# Designing an antibody Fv against a Bacillaceae DUF4183 protein

The target was a DUF4183 domain-containing protein from Bacillaceae, possibly a single domain of it. Its site combined an aspartate-rich turn with a neighboring patch of hydrophobic, polar and acidic side chains.

Target sequence: MAIIKPFLDAQRFAATIGDGTPDGDDLDFVFADTTPDAGLTAFPTVFASYNLYVNGVLQLDAESTFDGTTLTIIDGNLQNAGVPITIEFLVN

Starting Fv: VH: EVQLQQSGAELVRPGASVKLSCKASGYTVPIPSFHWVKQTPVHGLEWIGAIFPSSGNTVYNQKFKGKATLTADISSTTAYMELRSLTSEDSAVYFCISRDLPTGKKYWGQGTTLTVSS VL: DIVMTQSPSSLAVSAGEKVTLSCKSSQSLLYSGKGKNNLAWYQQKPGLSPTLLIYWASTRESGVPDRFTGSGSGTDFTLTITSVQAEDLAVYYCKQSYRRYTFGGGTKLEIK

Co-folded model of the target and the binder:
Amino acid sequence: MAIIKPFLDAQRFAATIGDGTPDGDDLDFVFADTTPDAGLTAFPTVFASYNLYVNGVLQLDAESTFDGTTLTIIDGNLQNAGVPITIEFLVN
Amino acid sequence: EVQLQQSGAELVRPGASVKLSCKASGYTVPIPSFHWVKQTPVHGLEWIGAIFPSSGNTVYNQKFKGKATLTADISSTTAYMELRSLTSEDSAVYFCISRDLPTGKKYWGQGTTLTVSS
Amino acid sequence: DIVMTQSPSSLAVSAGEKVTLSCKSSQSLLYSGKGKNNLAWYQQKPGLSPTLLIYWASTRESGVPDRFTGSGSGTDFTLTITSVQAEDLAVYYCKQSYRRYTFGGGTKLEIK
Repeated sequence: MAIIKPFLDAQRFAATIGDGTPDGDDLDFVFADTTPDAGLTAFPTVFASYNLYVNGVLQLDAESTFDGTTLTIIDGNLQNAGVPITIEFLVN
Repeated sequence: EVQLQQSGAELVRPGASVKLSCKASGYTVPIPSFHWVKQTPVHGLEWIGAIFPSSGNTVYNQKFKGKATLTADISSTTAYMELRSLTSEDSAVYFCISRDLPTGKKYWGQGTTLTVSS
Repeated sequence: DIVMTQSPSSLAVSAGEKVTLSCKSSQSLLYSGKGKNNLAWYQQKPGLSPTLLIYWASTRESGVPDRFTGSGSGTDFTLTITSVQAEDLAVYYCKQSYRRYTFGGGTKLEIK
């Protein structure tokens, strides 16, 4: 019996709410809006999951979407401009 | 059918508090936020604030901080707004609003009339 | 805060006439990357809740008659009703959603 530890890599992208673009009630972020971990040049297109932190608080699944290019914070137009966000992708 | 049903009209005395309710039904996914709006002839429509039911987080228009307190019960899909230290300036129609995420459509409750008088 | 200014505050017209309502914001509502403006128009008939007419400045909500047309971009927006009907008696509000929500003061439309 072999036990295989899962392999996960984390790719992180920092921004503030003010860096996003209002889209109706929501707030859109693309890679160019962020300050990434060193060496990253895009949001990953293949990943196990992502976490969104707003002011250090992990957001629930219904509170964001990601379409491969744009991360959208649902009702993000309500947040204060200076609030920090972190997008963390878990890549296999 | 998706709808928001608000509690009935209130007649209260100055200095009291009141808690208004807004029950959602017909939604197929969790509601991201409930919003509240005040309507008066003088000021028209004013956004009061919002609550995110799943986290309990609230955002307030600065004008209504200290006046309004927003809460929600996720199990009954009901949002509440408590208005404290009532004065005649609080007499208004209050609406709740939510969005159905699959369709993007916004729904307004029927409104609750609050009258504050002696 | 983004201030929304509507004009006129009220007007009365005969059925069949064309009306144009103005809404101005204190700052741009434009999402230039997608060509969208974070501006909506609402209709509130007497005794009823507001209902959405136009979103993204110019997109008609489902079921809204063709006579309602939204236009404008950036800071200056208009709602045009090309052949006013008796049922259009209402107060019309614009609303920005660029940062939180601000409503205009409303325009009351009466039918002579």

All contacts and outcomes here came from computed structures and an assessment of their interfaces, not from measurement. Binder residues carry HC or LC for the heavy or light chain, and unprefixed residues belong to the target. Numbering is sequential along each chain rather than following an antibody scheme.

## Around Leu60, Pro22 and Asn77

The first candidate combined HC Ser54 to Arg with LC Tyr31 to Asn. The serine had rested against Leu60, the tyrosine against Thr21 and Pro22. Predicted affinity rose, and this became the running best. The arginine kept the Leu60 contact, hydrogen-bonded to the Leu58 backbone and formed a salt bridge with Glu63, while the asparagine bonded to the Pro22 backbone. Charge pairing plausibly contributed, though the swaps were not separated.

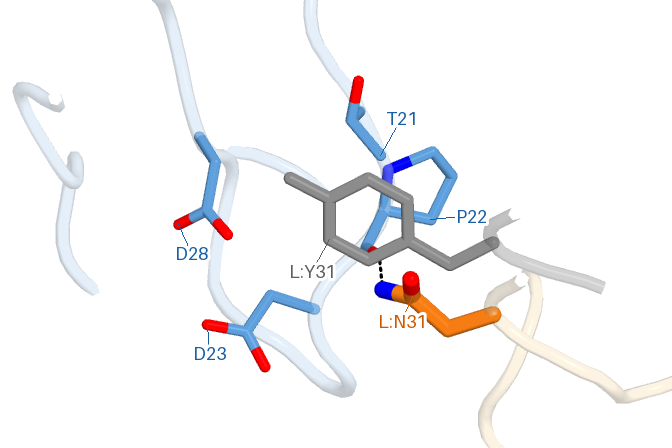
LC Tyr31 to Asn beside Thr21, Pro22 and Asp23, with the old side chain gray, the new one orange and target residues blue. These views use one predicted model apiece and draw its polar contacts as dashes; the text follows the consensus of the predictions, so the two can differ.

Next came HC Pro30 to Val, beside Leu60, with LC Arg99 to Ser, where the arginine had bonded to the backbones of Asn77 and Gln79. Predicted binding was weaker than for the running best. Valine still met Leu60, but serine made no lasting contact, so the lost hydrogen bonds were a likely cost.

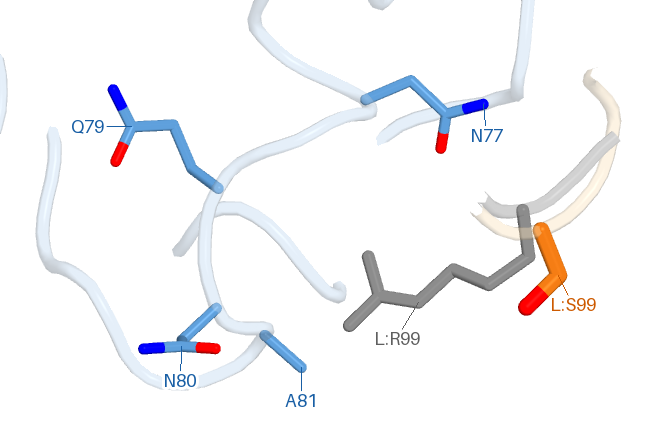
LC Arg99 to Ser near Asn77, Gln79 and Asn80.

HC Leu101 to Ser changed a CDR-H3 residue that lay against Ala62. This swap was expected to hurt. Serine only grazed Ala62 and Ile74, suggesting it was too small and polar to cover that nonpolar surface.

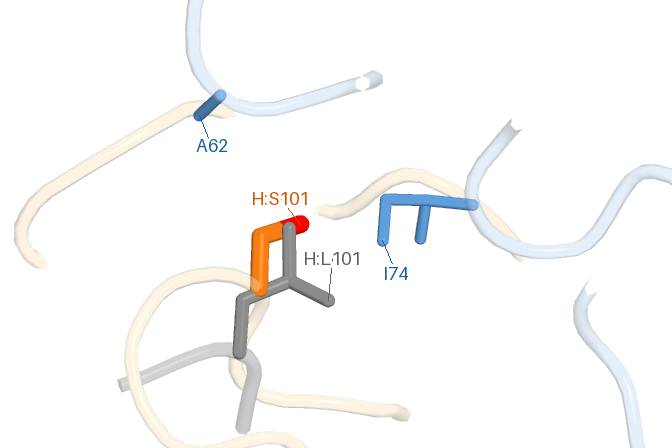
HC Leu101 to Ser beside Ala62 and Ile74.

HC Ser55 to Asn was paired with LC Tyr98 to Ala. The serine had hardly reached Val57, while the tyrosine lay on Pro22 and bonded to Asn77 through its backbone. Predicted affinity fell. Asparagine gained contact with Val57 and alanine kept the backbone bond, but the ring's packing on Pro22 disappeared, as did the hydrogen bonds of neighboring LC Arg99. Those losses probably outweighed the gain.

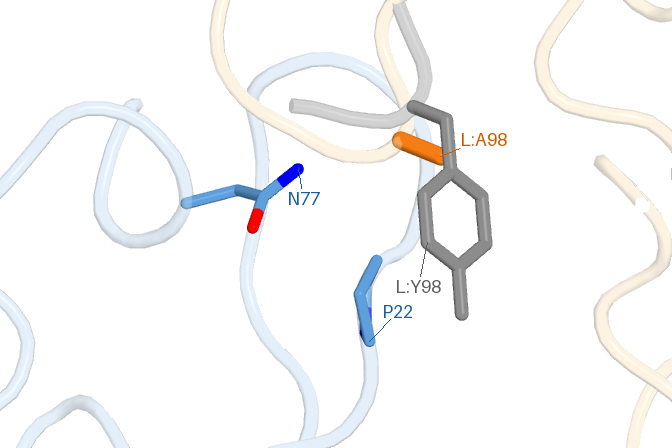
LC Tyr98 to Ala beside Pro22 and Asn77.

HC Ser33 to Lys replaced a hydrogen-bond partner of Asp75. The candidate was predicted to bind more weakly, even though lysine formed salt bridges with Glu63 and Asp75. HC Pro32 lost its contact with Asp75, so the longer side chain may have disturbed a close fit.

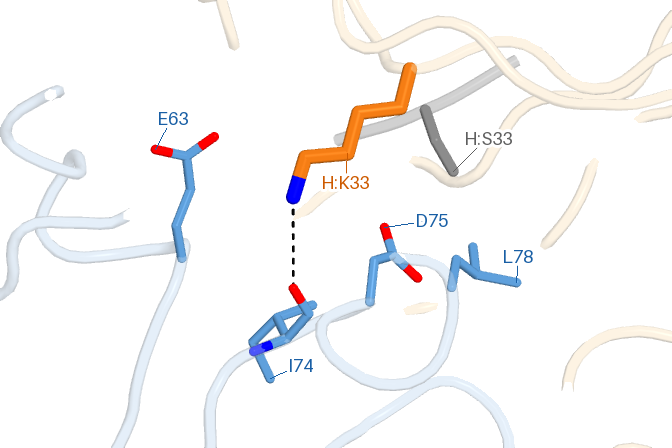
HC Ser33 to Lys among Glu63, Ile74, Asp75 and Leu78.

Another candidate joined HC Arg54 to Ser with LC Arg99 to Ser. The HC arginine had engaged Leu58, Leu60 and Glu63, and the LC arginine Asn77 and Gln79. Predicted binding was reduced. Both serines scarcely reached the target, and either loss could have been responsible.

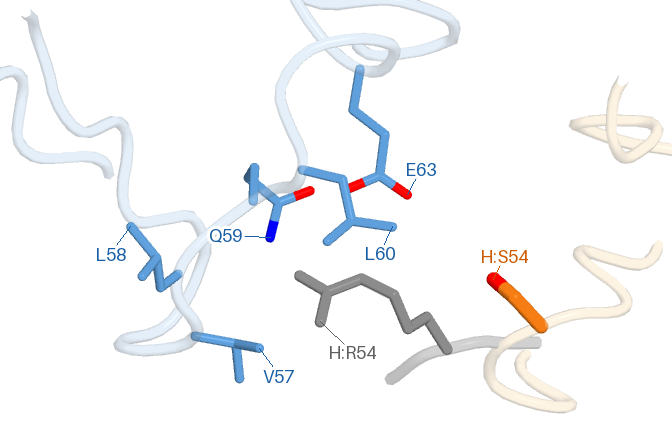
HC Arg54 to Ser near Leu58, Leu60 and Glu63.

## CDR-L1 and the acidic turn

LC Asn38 to Leu replaced a side chain that hydrogen-bonded to the Gly24 backbone. Predicted binding was stronger, and the swap joined the running best. Leucine lay across Pro22, Asp23 and Gly24. Covering the turn was apparently worth more than the hydrogen bond, which water can also supply.

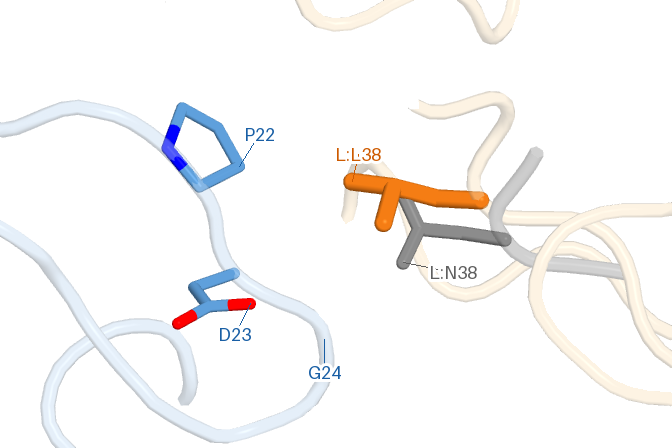
LC Asn38 to Leu beside Pro22, Asp23 and Gly24.

LC Lys34 to Arg altered a residue salt-bridged to Asp23 and Asp28. Predicted binding was essentially unchanged, so lysine stayed. Arginine kept both bridges and added a hydrogen bond to Thr72, suggesting that the shared positive charge mattered most.

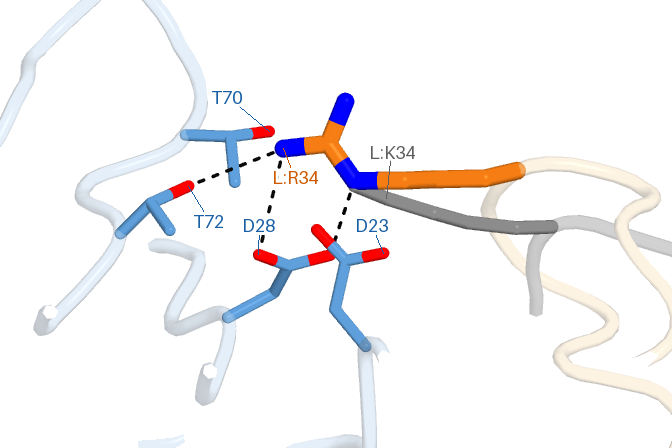
LC Lys34 to Arg near Asp23, Asp28 and Thr72.

## The face formed by Glu63, Asp75 and Leu78

HC Arg54 to Pro changed the CDR-H2 residue that contacted Leu60 and paired with Glu63. Predicted affinity fell sharply. Proline only brushed Glu63, and HC Leu101 came away from Ile74. Besides removing the charge, proline may have strained the loop by restricting its backbone.

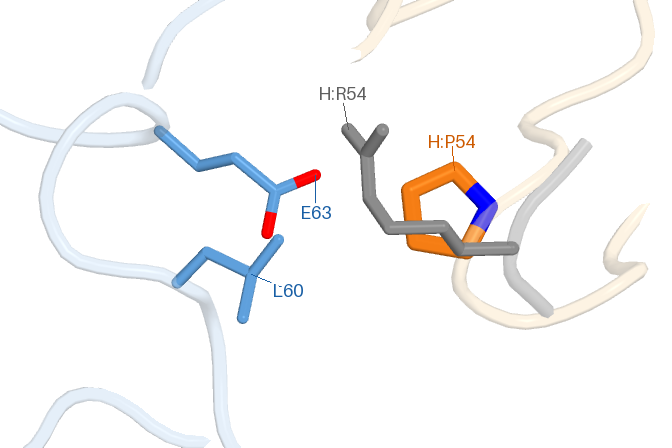
HC Arg54 to Pro beside Leu60 and Glu63.

HC His35 to Tyr enlarged a ring that sat against Leu78. Weaker binding was predicted. Tyrosine retained that contact and bonded to Asp75, but HC Pro32 lost Ile74 and Asp75, perhaps displaced by the added bulk.

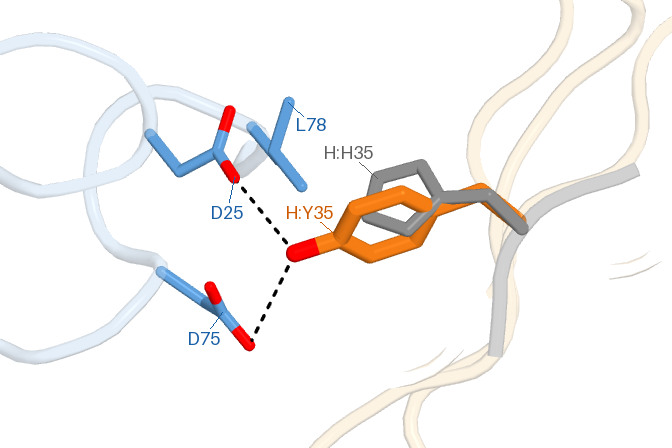
HC His35 to Tyr near Asp25, Asp75 and Leu78.

HC Phe52 to Ile came with HC Arg54 to Ser. The phenylalanine had covered Leu78 and Gln79, and the arginine had engaged Leu60 and Glu63. Predicted affinity held about level, and neither swap was kept. Serine lost the salt bridge, while isoleucine preserved the ring's contacts and added Asp75. New hydrogen bonds, from the HC Ser33 backbone to Asp75 and from HC His35 to Asp25, may have helped compensate.

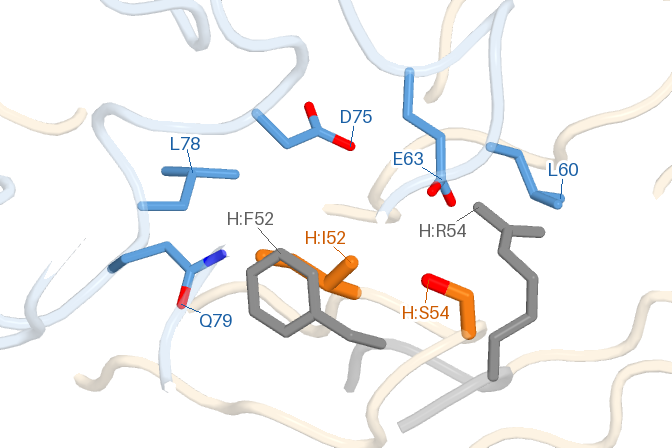
HC Phe52 to Ile and HC Arg54 to Ser with Leu60, Glu63, Asp75, Leu78 and Gln79.

HC Arg54 to Glu, again facing Leu60 and Glu63, was combined with LC Tyr98 to Phe, where tyrosine had contacted Pro22 and Asn77. Predicted binding was far weaker. In a shifted pose, glutamate bonded to the Asp61 and Ala62 backbones but sat close to Glu63, while phenylalanine left Pro22 and barely met Asn77. Repulsion between the carboxylates likely contributed, alongside the light-chain losses.

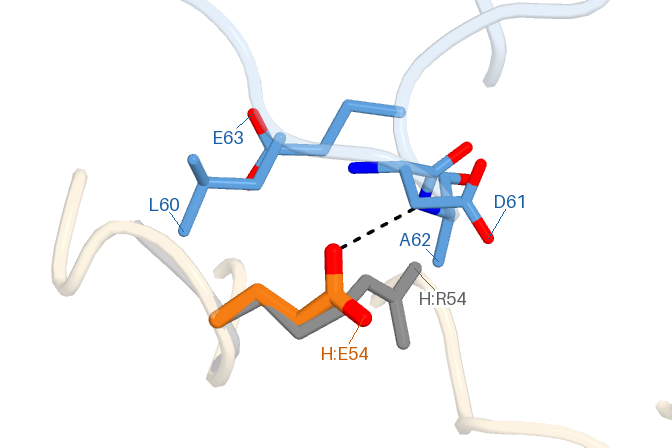
HC Arg54 to Glu near Leu60, Asp61, Ala62 and Glu63, with the old binder overlaid on the new pose.

HC Phe52 to Met exchanged the ring over Leu78 and Gln79 for a flexible chain. The candidate was predicted to bind about as tightly, and phenylalanine remained. Methionine settled against Asp75 and Leu78, so an aromatic ring did not seem essential here.

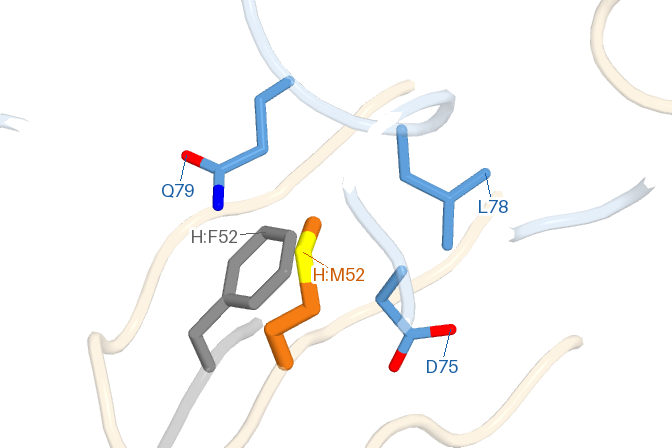
HC Phe52 to Met beside Asp75, Leu78 and Gln79.

HC Pro32 to Tyr replaced a CDR-H1 residue nestled against Ile74 and Asp75. This was expected to hurt considerably. Tyrosine kept both contacts, reached Glu63 and hydrogen-bonded to Gln59, so the contacts did not explain the drop. Proline may have been holding the loop in a useful shape.

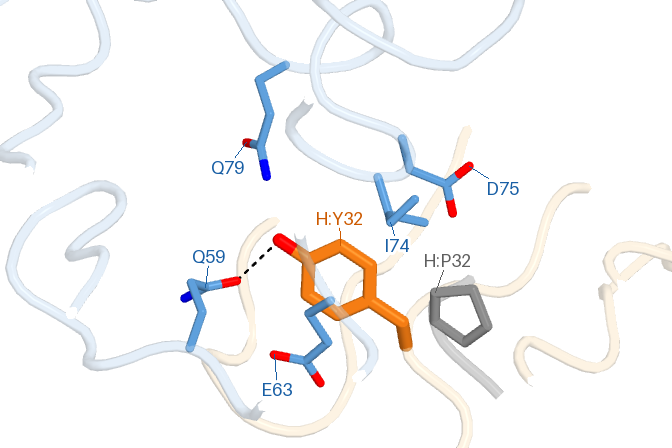
HC Pro32 to Tyr among Gln59, Glu63, Ile74 and Asp75.

## The CDR3 loops and their neighbors

HC Arg54 to Ser was then tried with HC Leu101 to Tyr. The arginine had met Leu60 and Glu63, the leucine Ala62 and Ile74. Predicted affinity dropped steeply. Serine offered Glu63 a hydrogen bond in place of the salt bridge, and tyrosine lay against Thr65 and Ile74. The lost charge, the ring's placement or both could have been the cause.

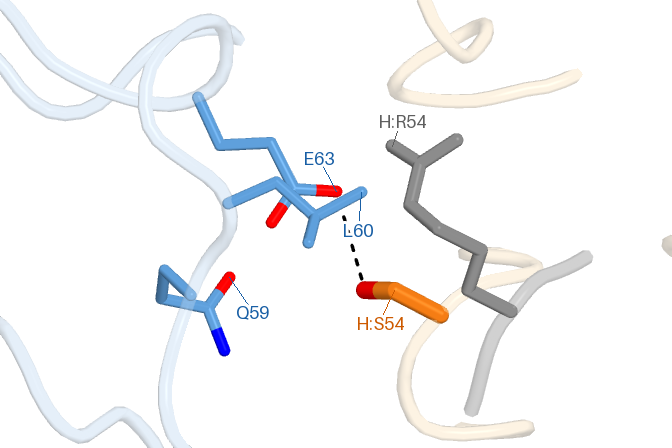
HC Arg54 to Ser near Gln59, Leu60 and Glu63.

HC Leu101 to Ala, over Ala62 and Ile74, accompanied LC Ser97 to Thr, where serine had only skimmed Gly24 and Asn77. The pair reduced predicted binding. Threonine made firmer contact with Gly24, but alanine lost Ile74 and hardly reached Ala62. As with serine at HC position 101, a short side chain probably left that patch uncovered.

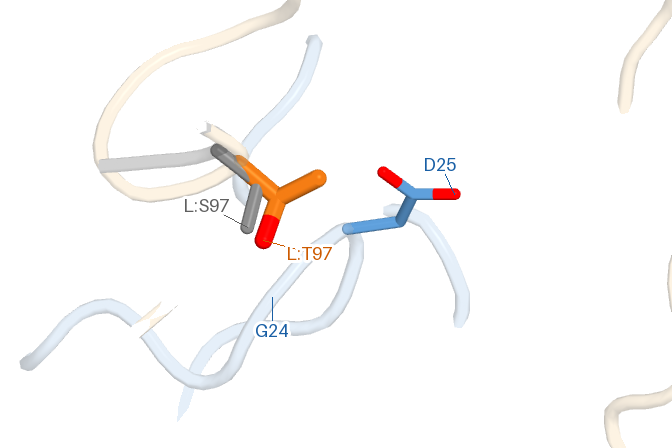
LC Ser97 to Thr beside Gly24 and Asp25.

HC Pro30 to Thr and HC Arg54 to Ser changed two residues resting on Leu60, the arginine also pairing with Glu63. This candidate was predicted to bind more weakly. Serine hydrogen-bonded to Glu63 and threonine found no stable partner, so the likely costs were the Leu60 packing and the salt bridge.

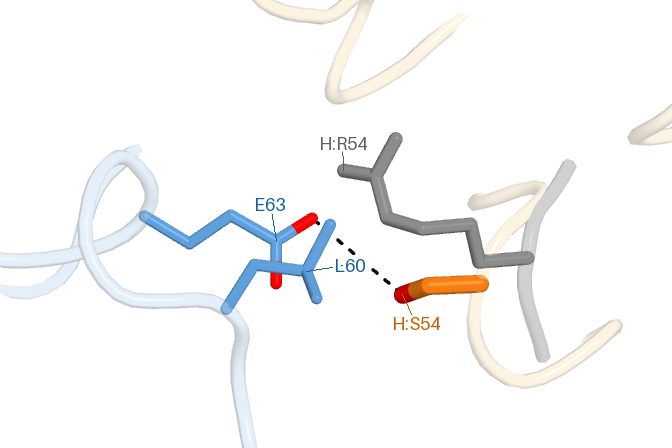
HC Arg54 to Ser beside Leu60 and Glu63.

HC Leu101 to Tyr was also paired with LC Tyr101 to Trp. The leucine had covered Ala62 and Ile74, while the LC tyrosine had leaned on Asp25 and hydrogen-bonded to it. Predicted binding improved, and both swaps were kept. Tryptophan preserved the Asp25 interactions, and the new HC tyrosine lay across Glu63, Ile74 and Asp75, hydrogen-bonding to Asp75. That placement differed from the one seen alongside HC Ser54, suggesting that its value depended on its surroundings, although neither swap was tested alone.

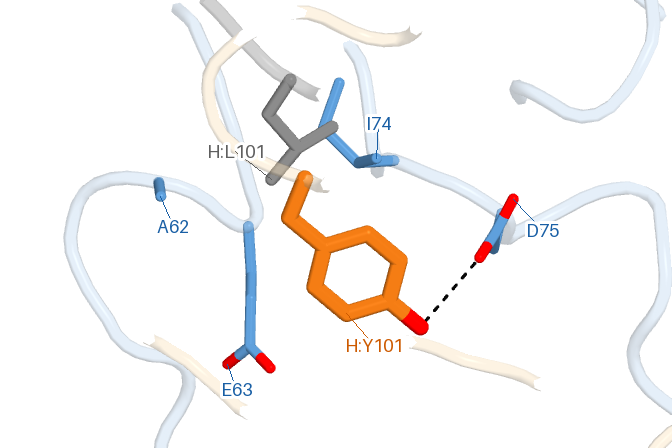
HC Leu101 to Tyr among Ala62, Glu63, Ile74 and Asp75.

## The whole interface

That candidate was the overall best, with far stronger predicted binding than the start and a confidently modelled interface. It carried HC Ser54 to Arg, HC Leu101 to Tyr, LC Tyr31 to Asn, LC Asn38 to Leu and LC Tyr101 to Trp.

Final Fv: VH: EVQLQQSGAELVRPGASVKLSCKASGYTVPIPSFHWVKQTPVHGLEWIGAIFPRSGNTVYNQKFKGKATLTADISSTTAYMELRSLTSEDSAVYFCISRDYPTGKKYWGQGTTLTVSS VL: DIVMTQSPSSLAVSAGEKVTLSCKSSQSLLNSGKGKNLLAWYQQKPGLSPTLLIYWASTRESGVPDRFTGSGSGTDFTLTITSVQAEDLAVYYCKQSYRRWTFGGGTKLEIK

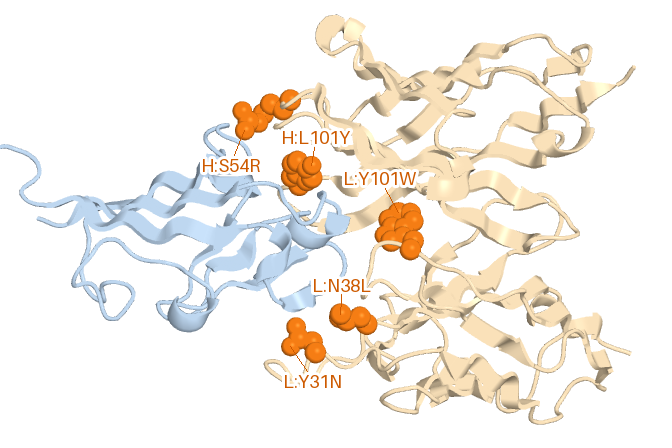
The final complex, with the target pale blue, the binder pale orange and side chains that differ from the start as orange spheres.

The predictions favored positive side chains placed opposite the target's acids: HC Arg54 at Glu63, and lysine or arginine at LC position 34 for Asp23 and Asp28. HC Arg99, HC Lys106 and LC Lys36 also formed salt bridges but were never varied.

They also favored close packing, with LC Leu38 on the acidic turn, a hydrophobic residue at HC position 52 over Leu78, and a large one at HC position 101 over Ile74, best as tyrosine together with LC Trp101 and HC Arg54. Combined swaps gave less direct support for HC Pro30, LC Asn31, LC Tyr98 and LC Arg99.

The predictions argued against proline or a negative charge at HC position 54, small residues at HC position 101, and bulkier replacements for HC Pro32, HC Ser33 and HC His35. At those CDR-H1 positions, each larger side chain added contacts yet lowered predicted affinity.